Our target is the flagellar protein FlbD.

Here is its sequence: MSVFQVTHATSEVRLTINAANVIAVEQIPLSDCARIVFVNDSAMETKETYRSVRNYLKKALAPASKDAE

And here is the starting minibinder: SRAAVERIARRLRGRLVTAREVREILLEFARRRGLEVAESYISALLKKLEERGGEAPASDVAMLMQSAASRSGRYISRATALRDLASLLDELRS

In silico complex, binder last:
């Protein structure tokens, strides 16, 4: 199960996101925050930073036991 | 369609938008679409833009338009943002 958690920027609701539904993570211009684009062309903004959300997605998509590091 | 969006994106590629134009674009976009966008939010964006040289690429402005819509609970596609941006820039610069 490849999921990660974010906080919706405007509602402040915690959300668990299925990484398979994400097609892009974008940095919002003039902001540290991220915008997540989903396969159904919807999107959301996060309270978490672009770097954090990118890392969450990367970790969620990583193969189990891929690296010894 | 994607072809039309790509033509608009190519037309706007490399174009810079001044802080004053960003303000006018965001306010007019919000007005035309019935979006509730706080003046303080726009002012804070413009302050950051001025600190970074006072100009933003057109692609960034399109994303800022999408962000303004999202903050008002509305979804606006990239294609819609690009079309509106091209039109609004033409109006401001004519």
């Amino acid at each position: 199960m490849s999921v990660f958690q974010v906080t919706h920027a405007t509602s402040e609701v915690r959300l668990t996101i299925n990484a398979a539904n994400v097609i892009a993570v974008e940095q919002i211009p003039l902001s540290d925050c991220a915008r997540i684009v989903f396969v159904n062309d919807s999107a959301m903004e996060t309270k978490e930073t672009y770097r954090s959300v990118r890392n969450y997605l990367k970790k969620a998509l990583a193969p189990a036991s891929k690296d010894a590091e | 369609s994607r072809a039309a969006v790509e033509r608009i994106a190519r037309r706007l590629r490399g174009r810079l938008v001044t802080a004053r134009e960003v303000r006018e674009i965001l306010l007019e976009f919000a007005r035309r679409r019935g979006l509730e966008v706080a003046e303080s939010y726009i002012s804070a964006l413009l302050k950051k833009l001025e600190e970074r040289g006072g100009e933003a690429p057109a692609s960034d402005v399109a994303m800022l338009m999408q962000s303004a819509a999202s903050r008002s609970g509305r979804y606006i596609s990239r294609a819609t943002a690009l079309r509106d941006l091209a039109s609004l820039l033409d109006e401001l610069r004519s």

Every structure and binding effect that follows comes from computation, not from experiment.

## Design 1

We begin with three substitutions in the binder: L49F, L64I and I76Y. In the starting design, our baseline, L49 on helix 3 rests against target L30, L64 on helix 4 meets target P29, and loop residue I76 grazes target R35. The combination is predicted to be damaging. It yields no reliable binding arrangement, so we have no new contacts to read. Perhaps the reshaped side chains fit less well.

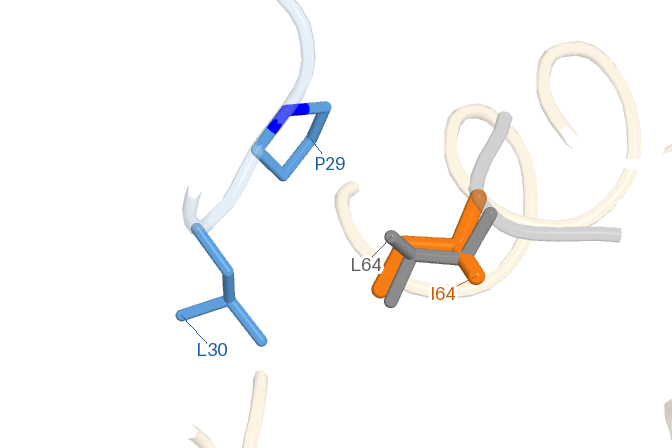
L64I beside target P29 and L30, with the old side chain gray, the new one orange and target residues blue. The close-ups each come from a single predicted structure, whose polar contacts are dashed; the text counts only contacts that most of the models share.

## Design 2

Next come S67K and Y75K. On helix 4, S67 hydrogen-bonds to target E45, while loop residue Y75 bonds to the backbone of target D41. The pair is predicted to be damaging, and the binder's placement becomes uncertain. Lysine could complement these acidic residues, but it may be too long to replace serine's close contact.

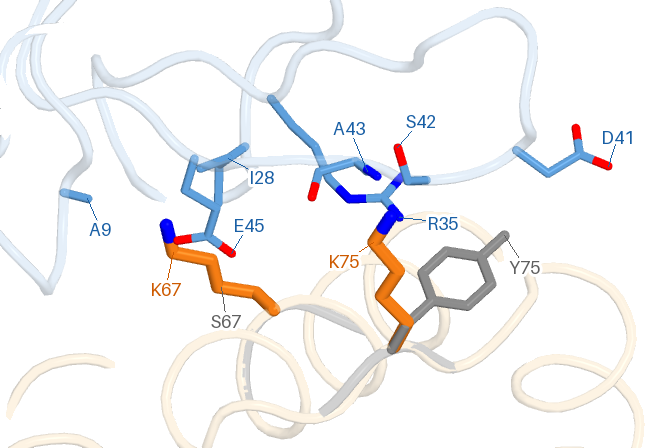
S67K and Y75K, overlaid on the baseline's pose, near target D41 and E45.

## Design 3

M63R changes a single helix 4 residue, a methionine lying against target E26 and P29. This substitution is predicted to be damaging, with no trustworthy complex. Although arginine might pair with the glutamate, its large charged tip may be hard to accommodate here.

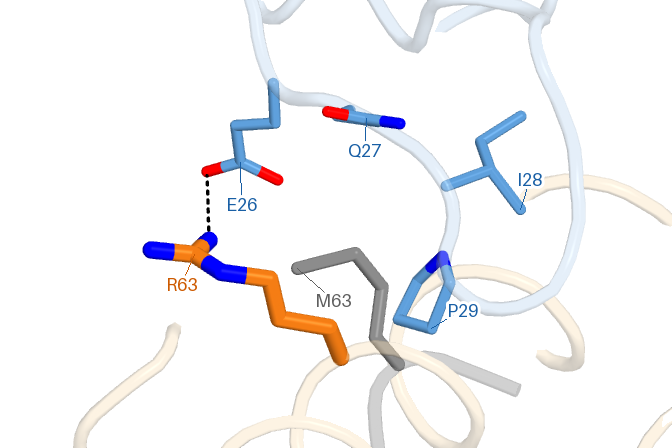
M63R alongside the target stretch from E26 to P29.

## Design 4

Now take L49F with Q66M. L49 touches target L30, and Q66 on helix 4 leans on target R35. Together they are predicted to be damaging, leaving the interface unresolved. The larger phenylalanine is a suspect, having appeared in design 1 too, but neither design isolates it.

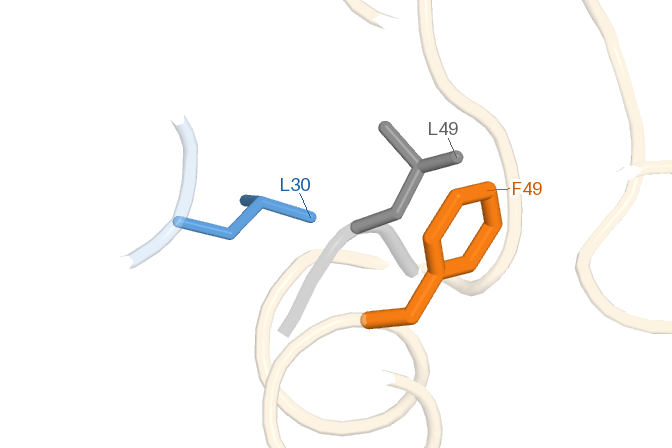
L49F next to target L30.

## Design 5

D60Q removes a negative charge where helix 4 meets target P29, and Y75K replaces the tyrosine bonded to target D41's backbone. The predicted effect is damaging, and the binder cannot be placed reliably. Both substitutions make it more positive, which might be unwelcome near target R35.

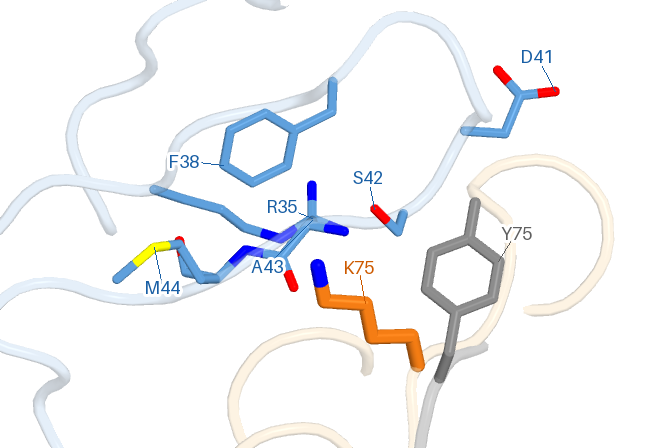
Y75K, overlaid on the baseline's pose, near target R35, D41, S42 and A43.

## Design 6

What about K48L and I76D? On helix 3, K48 lies against target L30 and hydrogen-bonds to its backbone, while I76 only brushes target R35. This design is predicted to be damaging and has no dependable bound structure. Leucine's side chain cannot donate lysine's hydrogen bond, which is one possible cause.

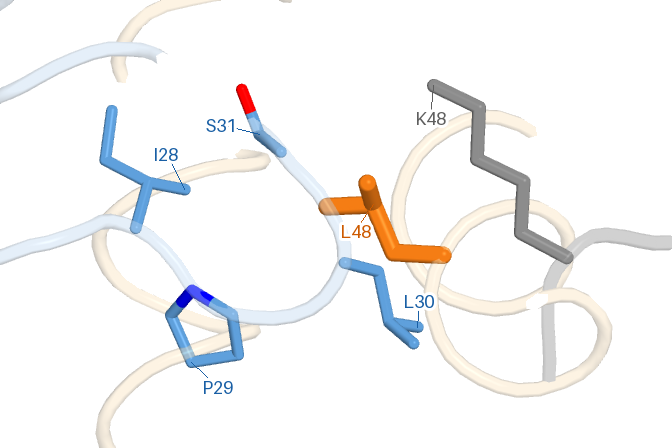
K48L, overlaid on the baseline's pose, beside target I28 through S31.

## Design 7

Here M63H accompanies Y75Q. The methionine contacts target E26 and P29, and the tyrosine reaches target D41's backbone. The change is predicted to be damaging, with the new contacts unknown. A rigid histidine ring may fit poorly where flexible methionine can adjust, though either substitution could be responsible.

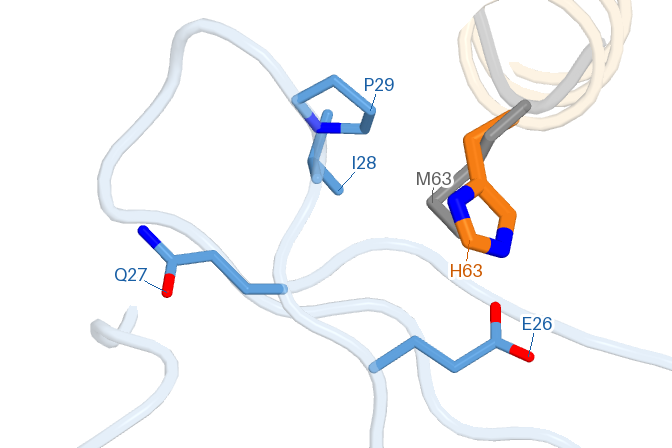
M63H with target E26, Q27, I28 and P29.

## Design 8

K48I, D60V and L64N all face one target loop, where K48 bonds to target L30's backbone and both D60 and L64 touch target P29. The trio is predicted to be damaging, and no convincing interface emerges. Plausible costs are losing lysine's hydrogen bond and setting a polar amide against proline's nonpolar ring.

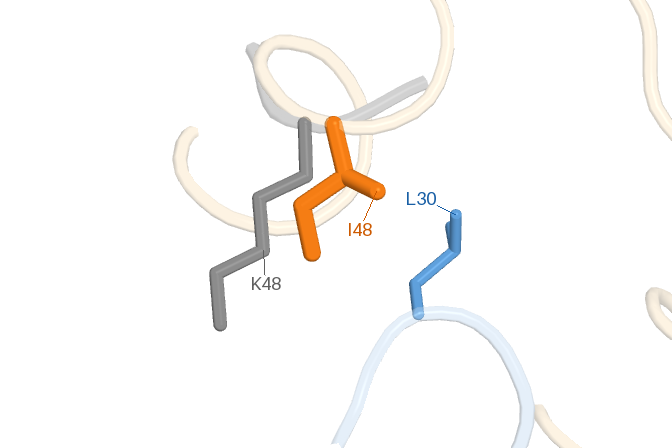
K48I, overlaid on the baseline's pose, beside target L30.

## Design 9

Let's trim some side chains with L49A, S70A and R71K. L49 contacts target L30, while S70 and R71 on helix 4 touch target E45 and T10, respectively. The trimming is predicted to be damaging, leaving the binder's position in doubt. The smaller residues may simply offer too little contact surface.

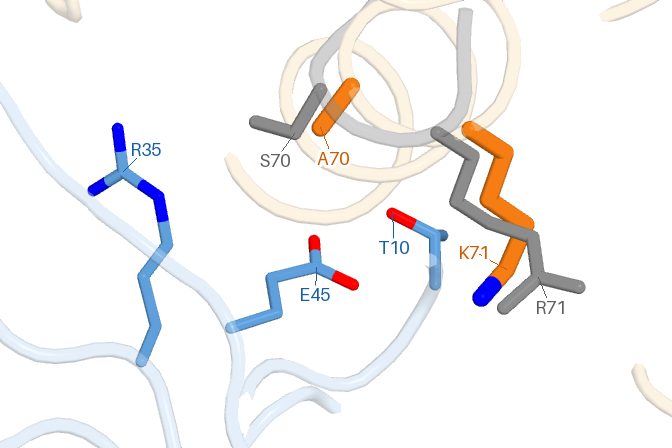
R71K and S70A near target T10, R35 and E45.

## Design 10

L64A, R71K and Y75E replace residues that contact target P29, T10 and D41, respectively. This set is predicted to be damaging and gives no arrangement we can trust. Alanine would cover less of the proline than leucine does, but we cannot separate that from the other substitutions.

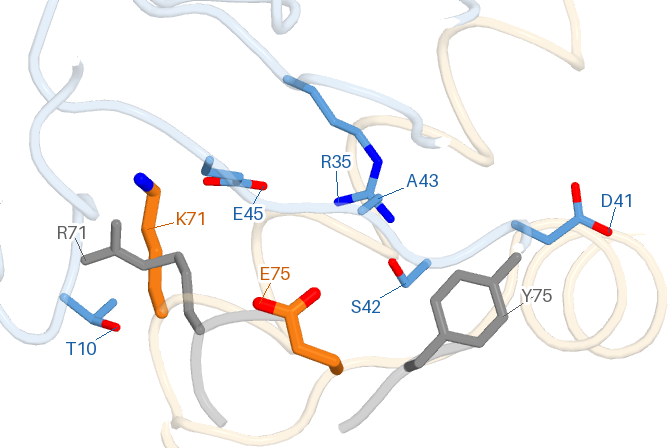
Y75E and R71K with target T10, R35, D41 and E45.

## Design 11

L64E puts a charge where leucine meets target P29, and S67T adds a methyl group to the serine bonded to target E45. The result is predicted to be damaging, with no well-defined complex. Burying a carboxylate against proline would be costly, and branched threonine may also sit awkwardly in the helix.

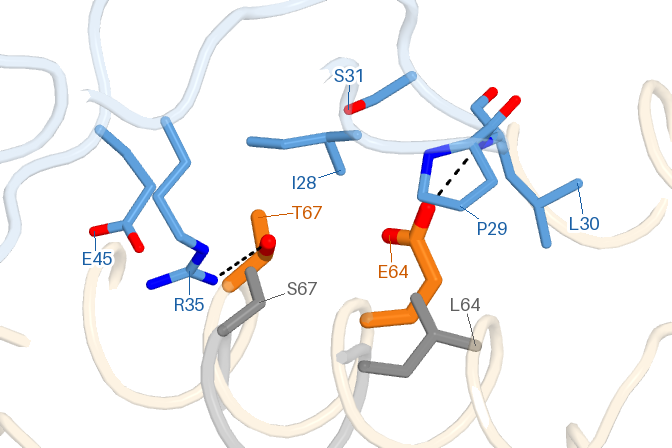
L64E and S67T near target P29, L30, R35 and E45.

## Design 12

Consider K48G, S70R and Y75K. K48 and Y75 hydrogen-bond to the target backbone at L30 and D41, and S70 touches target E45. These substitutions are predicted to be damaging, and the bound geometry is unclear. Glycine gives up lysine's contacts and tends to loosen helices, which may outweigh any attraction between the new arginine and target E45.

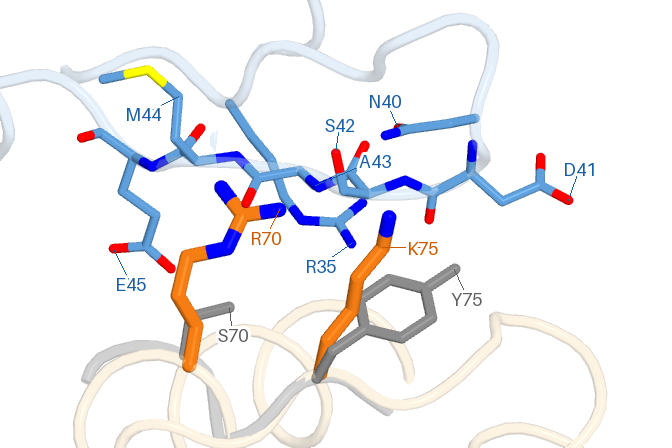
S70R and Y75K, overlaid on the baseline's pose, near target R35 and N40 through E45.

## Design 13

Now we have M63A, Q66L and Y75E. M63 rests against target E26 and P29, Q66 meets target R35, and Y75 bonds to target D41's backbone. The combination is predicted to be advantageous, and all three substitutions enter the baseline.

A63 still touches target P29, and its backbone hydrogen-bonds to target R35. L66 lies along that same arginine, while E75 makes only glancing contact with target A43. A smaller residue at 63 may let the arginine approach the helix, which would fit the setbacks with bulky arginine and histidine at that position. Still, the credit belongs to the three together.

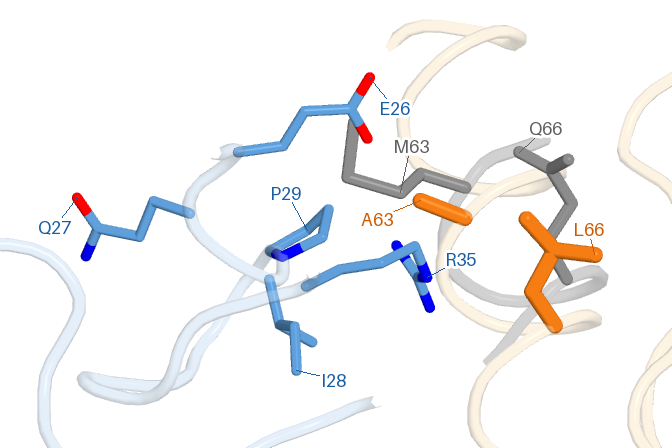
M63A and Q66L with target E26, P29 and R35.

## Design 14

S70W exchanges the small serine touching target E45 for tryptophan. This substitution is predicted to be strongly advantageous, and we carry it into the baseline.

W70 spreads across target H8, A9, T10, M44 and E45, and hydrogen-bonds to the backbone of target A43. Its binder neighbour R71 also gains a salt bridge with target E45. Because only one residue changes, we can assign the gain to it. The broad indole ring probably covers a surface that serine cannot reach, while also supplying a hydrogen-bond donor.

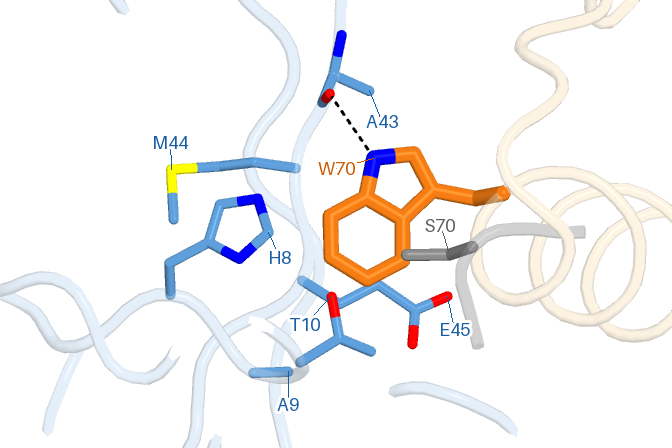
S70W among target H8, A9, T10, A43, M44 and E45.

## Design 15

Next are L45V, A63E and R71P. L45 on helix 3 contacts target L30, A63 touches target P29, and R71 forms the salt bridge with target E45. The design is predicted to be severely damaging, with no credible placement. Proline cannot make that bridge and may distort helix 4, while glutamate returns bulk to position 63.

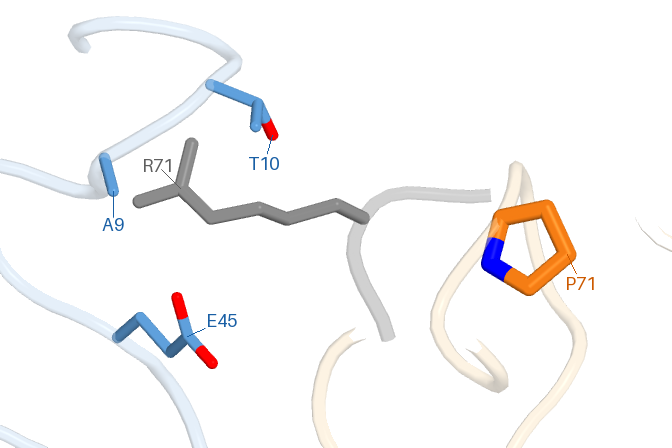
R71P, overlaid on the baseline's pose, near target A9, T10 and E45.

## Design 16

L64I, L66W and S67V all lie on helix 4. L64 meets target P29, L66 meets target R35, and S67 hydrogen-bonds to target E45. Their joint effect is predicted to be highly damaging, and the interface is no longer well defined. Valine lacks serine's hydroxyl, and it and isoleucine both branch close to the backbone, possibly crowding this face of the helix.

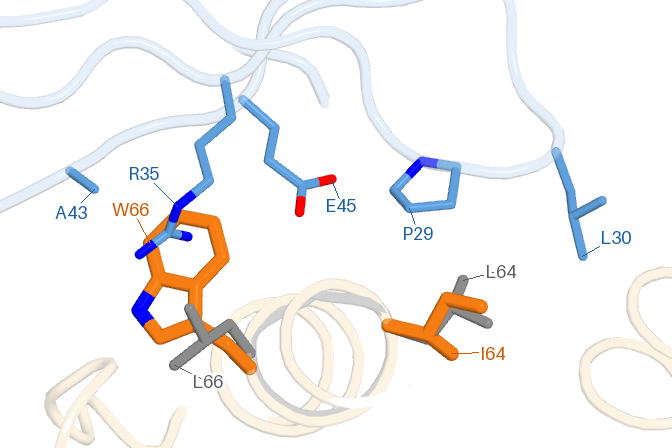
L66W and L64I, overlaid on the baseline's pose, near target P29, L30, R35 and A43.

## Design 17

Here we combine L45Y, L49K and S67T. L45 rests on target L30, L49 just skims it, and S67 bonds to target E45. The set is predicted to be strongly damaging, leaving no reliable contacts to inspect. More polar side chains may suit the target's leucine poorly. Threonine, also present in design 11, could contribute too.

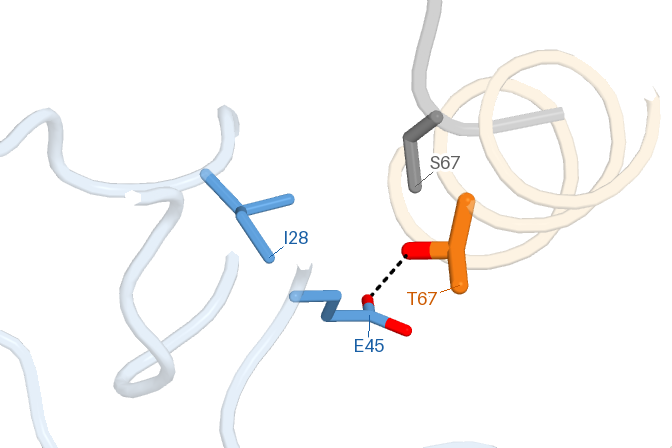
S67T with target I28 and E45.

## Design 18

G53S changes a loop glycine with no consistent target contact, and A63S adds a hydroxyl to the alanine beside target P29. The pair is predicted to be advantageous, so both join the baseline.

S63 keeps the proline contact and hydrogen-bonds to target R35 through both backbone and side chain. Binder S67 gains a bond to that arginine too, while S53 still has no lasting contact with the target. Serine at 63 seems to add polar bonding while staying small, although we cannot exclude a contribution from G53S.

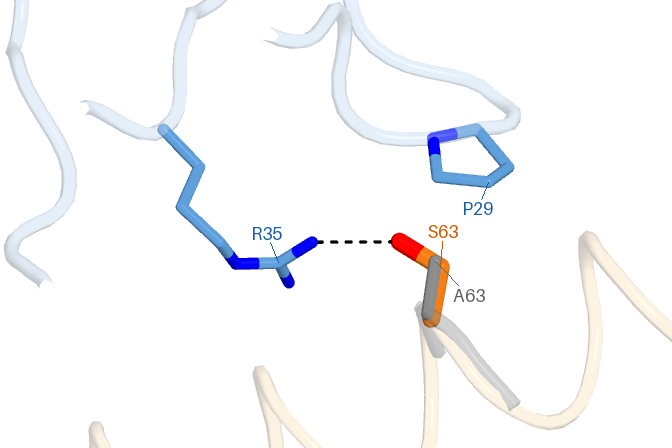
A63S beside target P29 and R35.

## Design 19

Now take K48M and L66W. K48 lies against target L30 and bonds to its backbone, and L66 rests on target R35. This pairing is predicted to be severely damaging, so the baseline stands.

M48 still touches target L30 but loses the hydrogen bond. W66 contacts target R35 and A43, while binder E75 loses interactions it has in the baseline: contact with target S42 and a hydrogen bond to target A43's backbone. The tryptophan may push that binder loop aside, though either substitution could account for the decline.

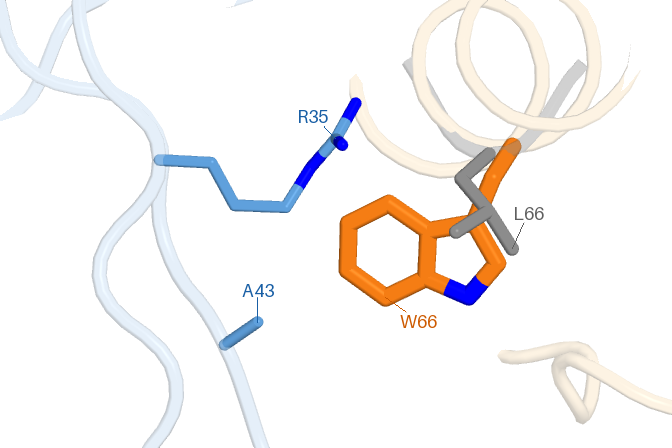
L66W with target R35 and A43.

## What FlbD wants from a binder

The best overall is design 18, which carries G53S, M63S, Q66L, S70W and Y75E relative to the start. It is predicted to bind far better than the starting design, with a confidently modelled interface.

Here is its sequence: SRAAVERIARRLRGRLVTAREVREILLEFARRRGLEVAESYISALLKKLEERSGEAPASDVASLMLSAAWRSGREISRATALRDLASLLDELRS

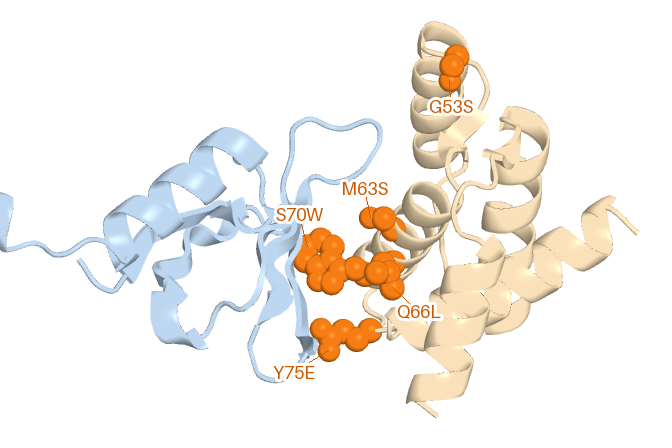
The whole final complex, with the target pale blue, the binder pale orange and side chains that differ from the start as orange spheres.

The predictions favor an interface built on helix 4, with the clearest evidence for tryptophan at 70, covering the target patch from H8 to T10 and A43 to E45. Around target R35, they favor a small residue at 63, preferably serine, together with leucine at 66. Serine at 67 bonds to both target R35 and E45, and arginine at 71 pairs with that glutamate.

At the target's P29 and L30, the favored design keeps nonpolar leucines at 45, 49 and 64, supported by binder R52 and D60, with lysine at 48 donating a hydrogen bond to the target backbone. Beyond helix 4, binder E75 bonds to target A43's backbone, and binder R78 forms a salt bridge with target E26, despite lying near the like charge of target R35.

What should we avoid? Most setbacks involve several substitutions at once, so these warnings are tentative. The predictions disfavor bulk at 63, tryptophan at 66, proline at 71, replacing the leucines at 45, 49 and 64, and giving up K48 or S67. They favor a binder that stays small at 63, goes large and aromatic at 70, and preserves its hydrogen bonds.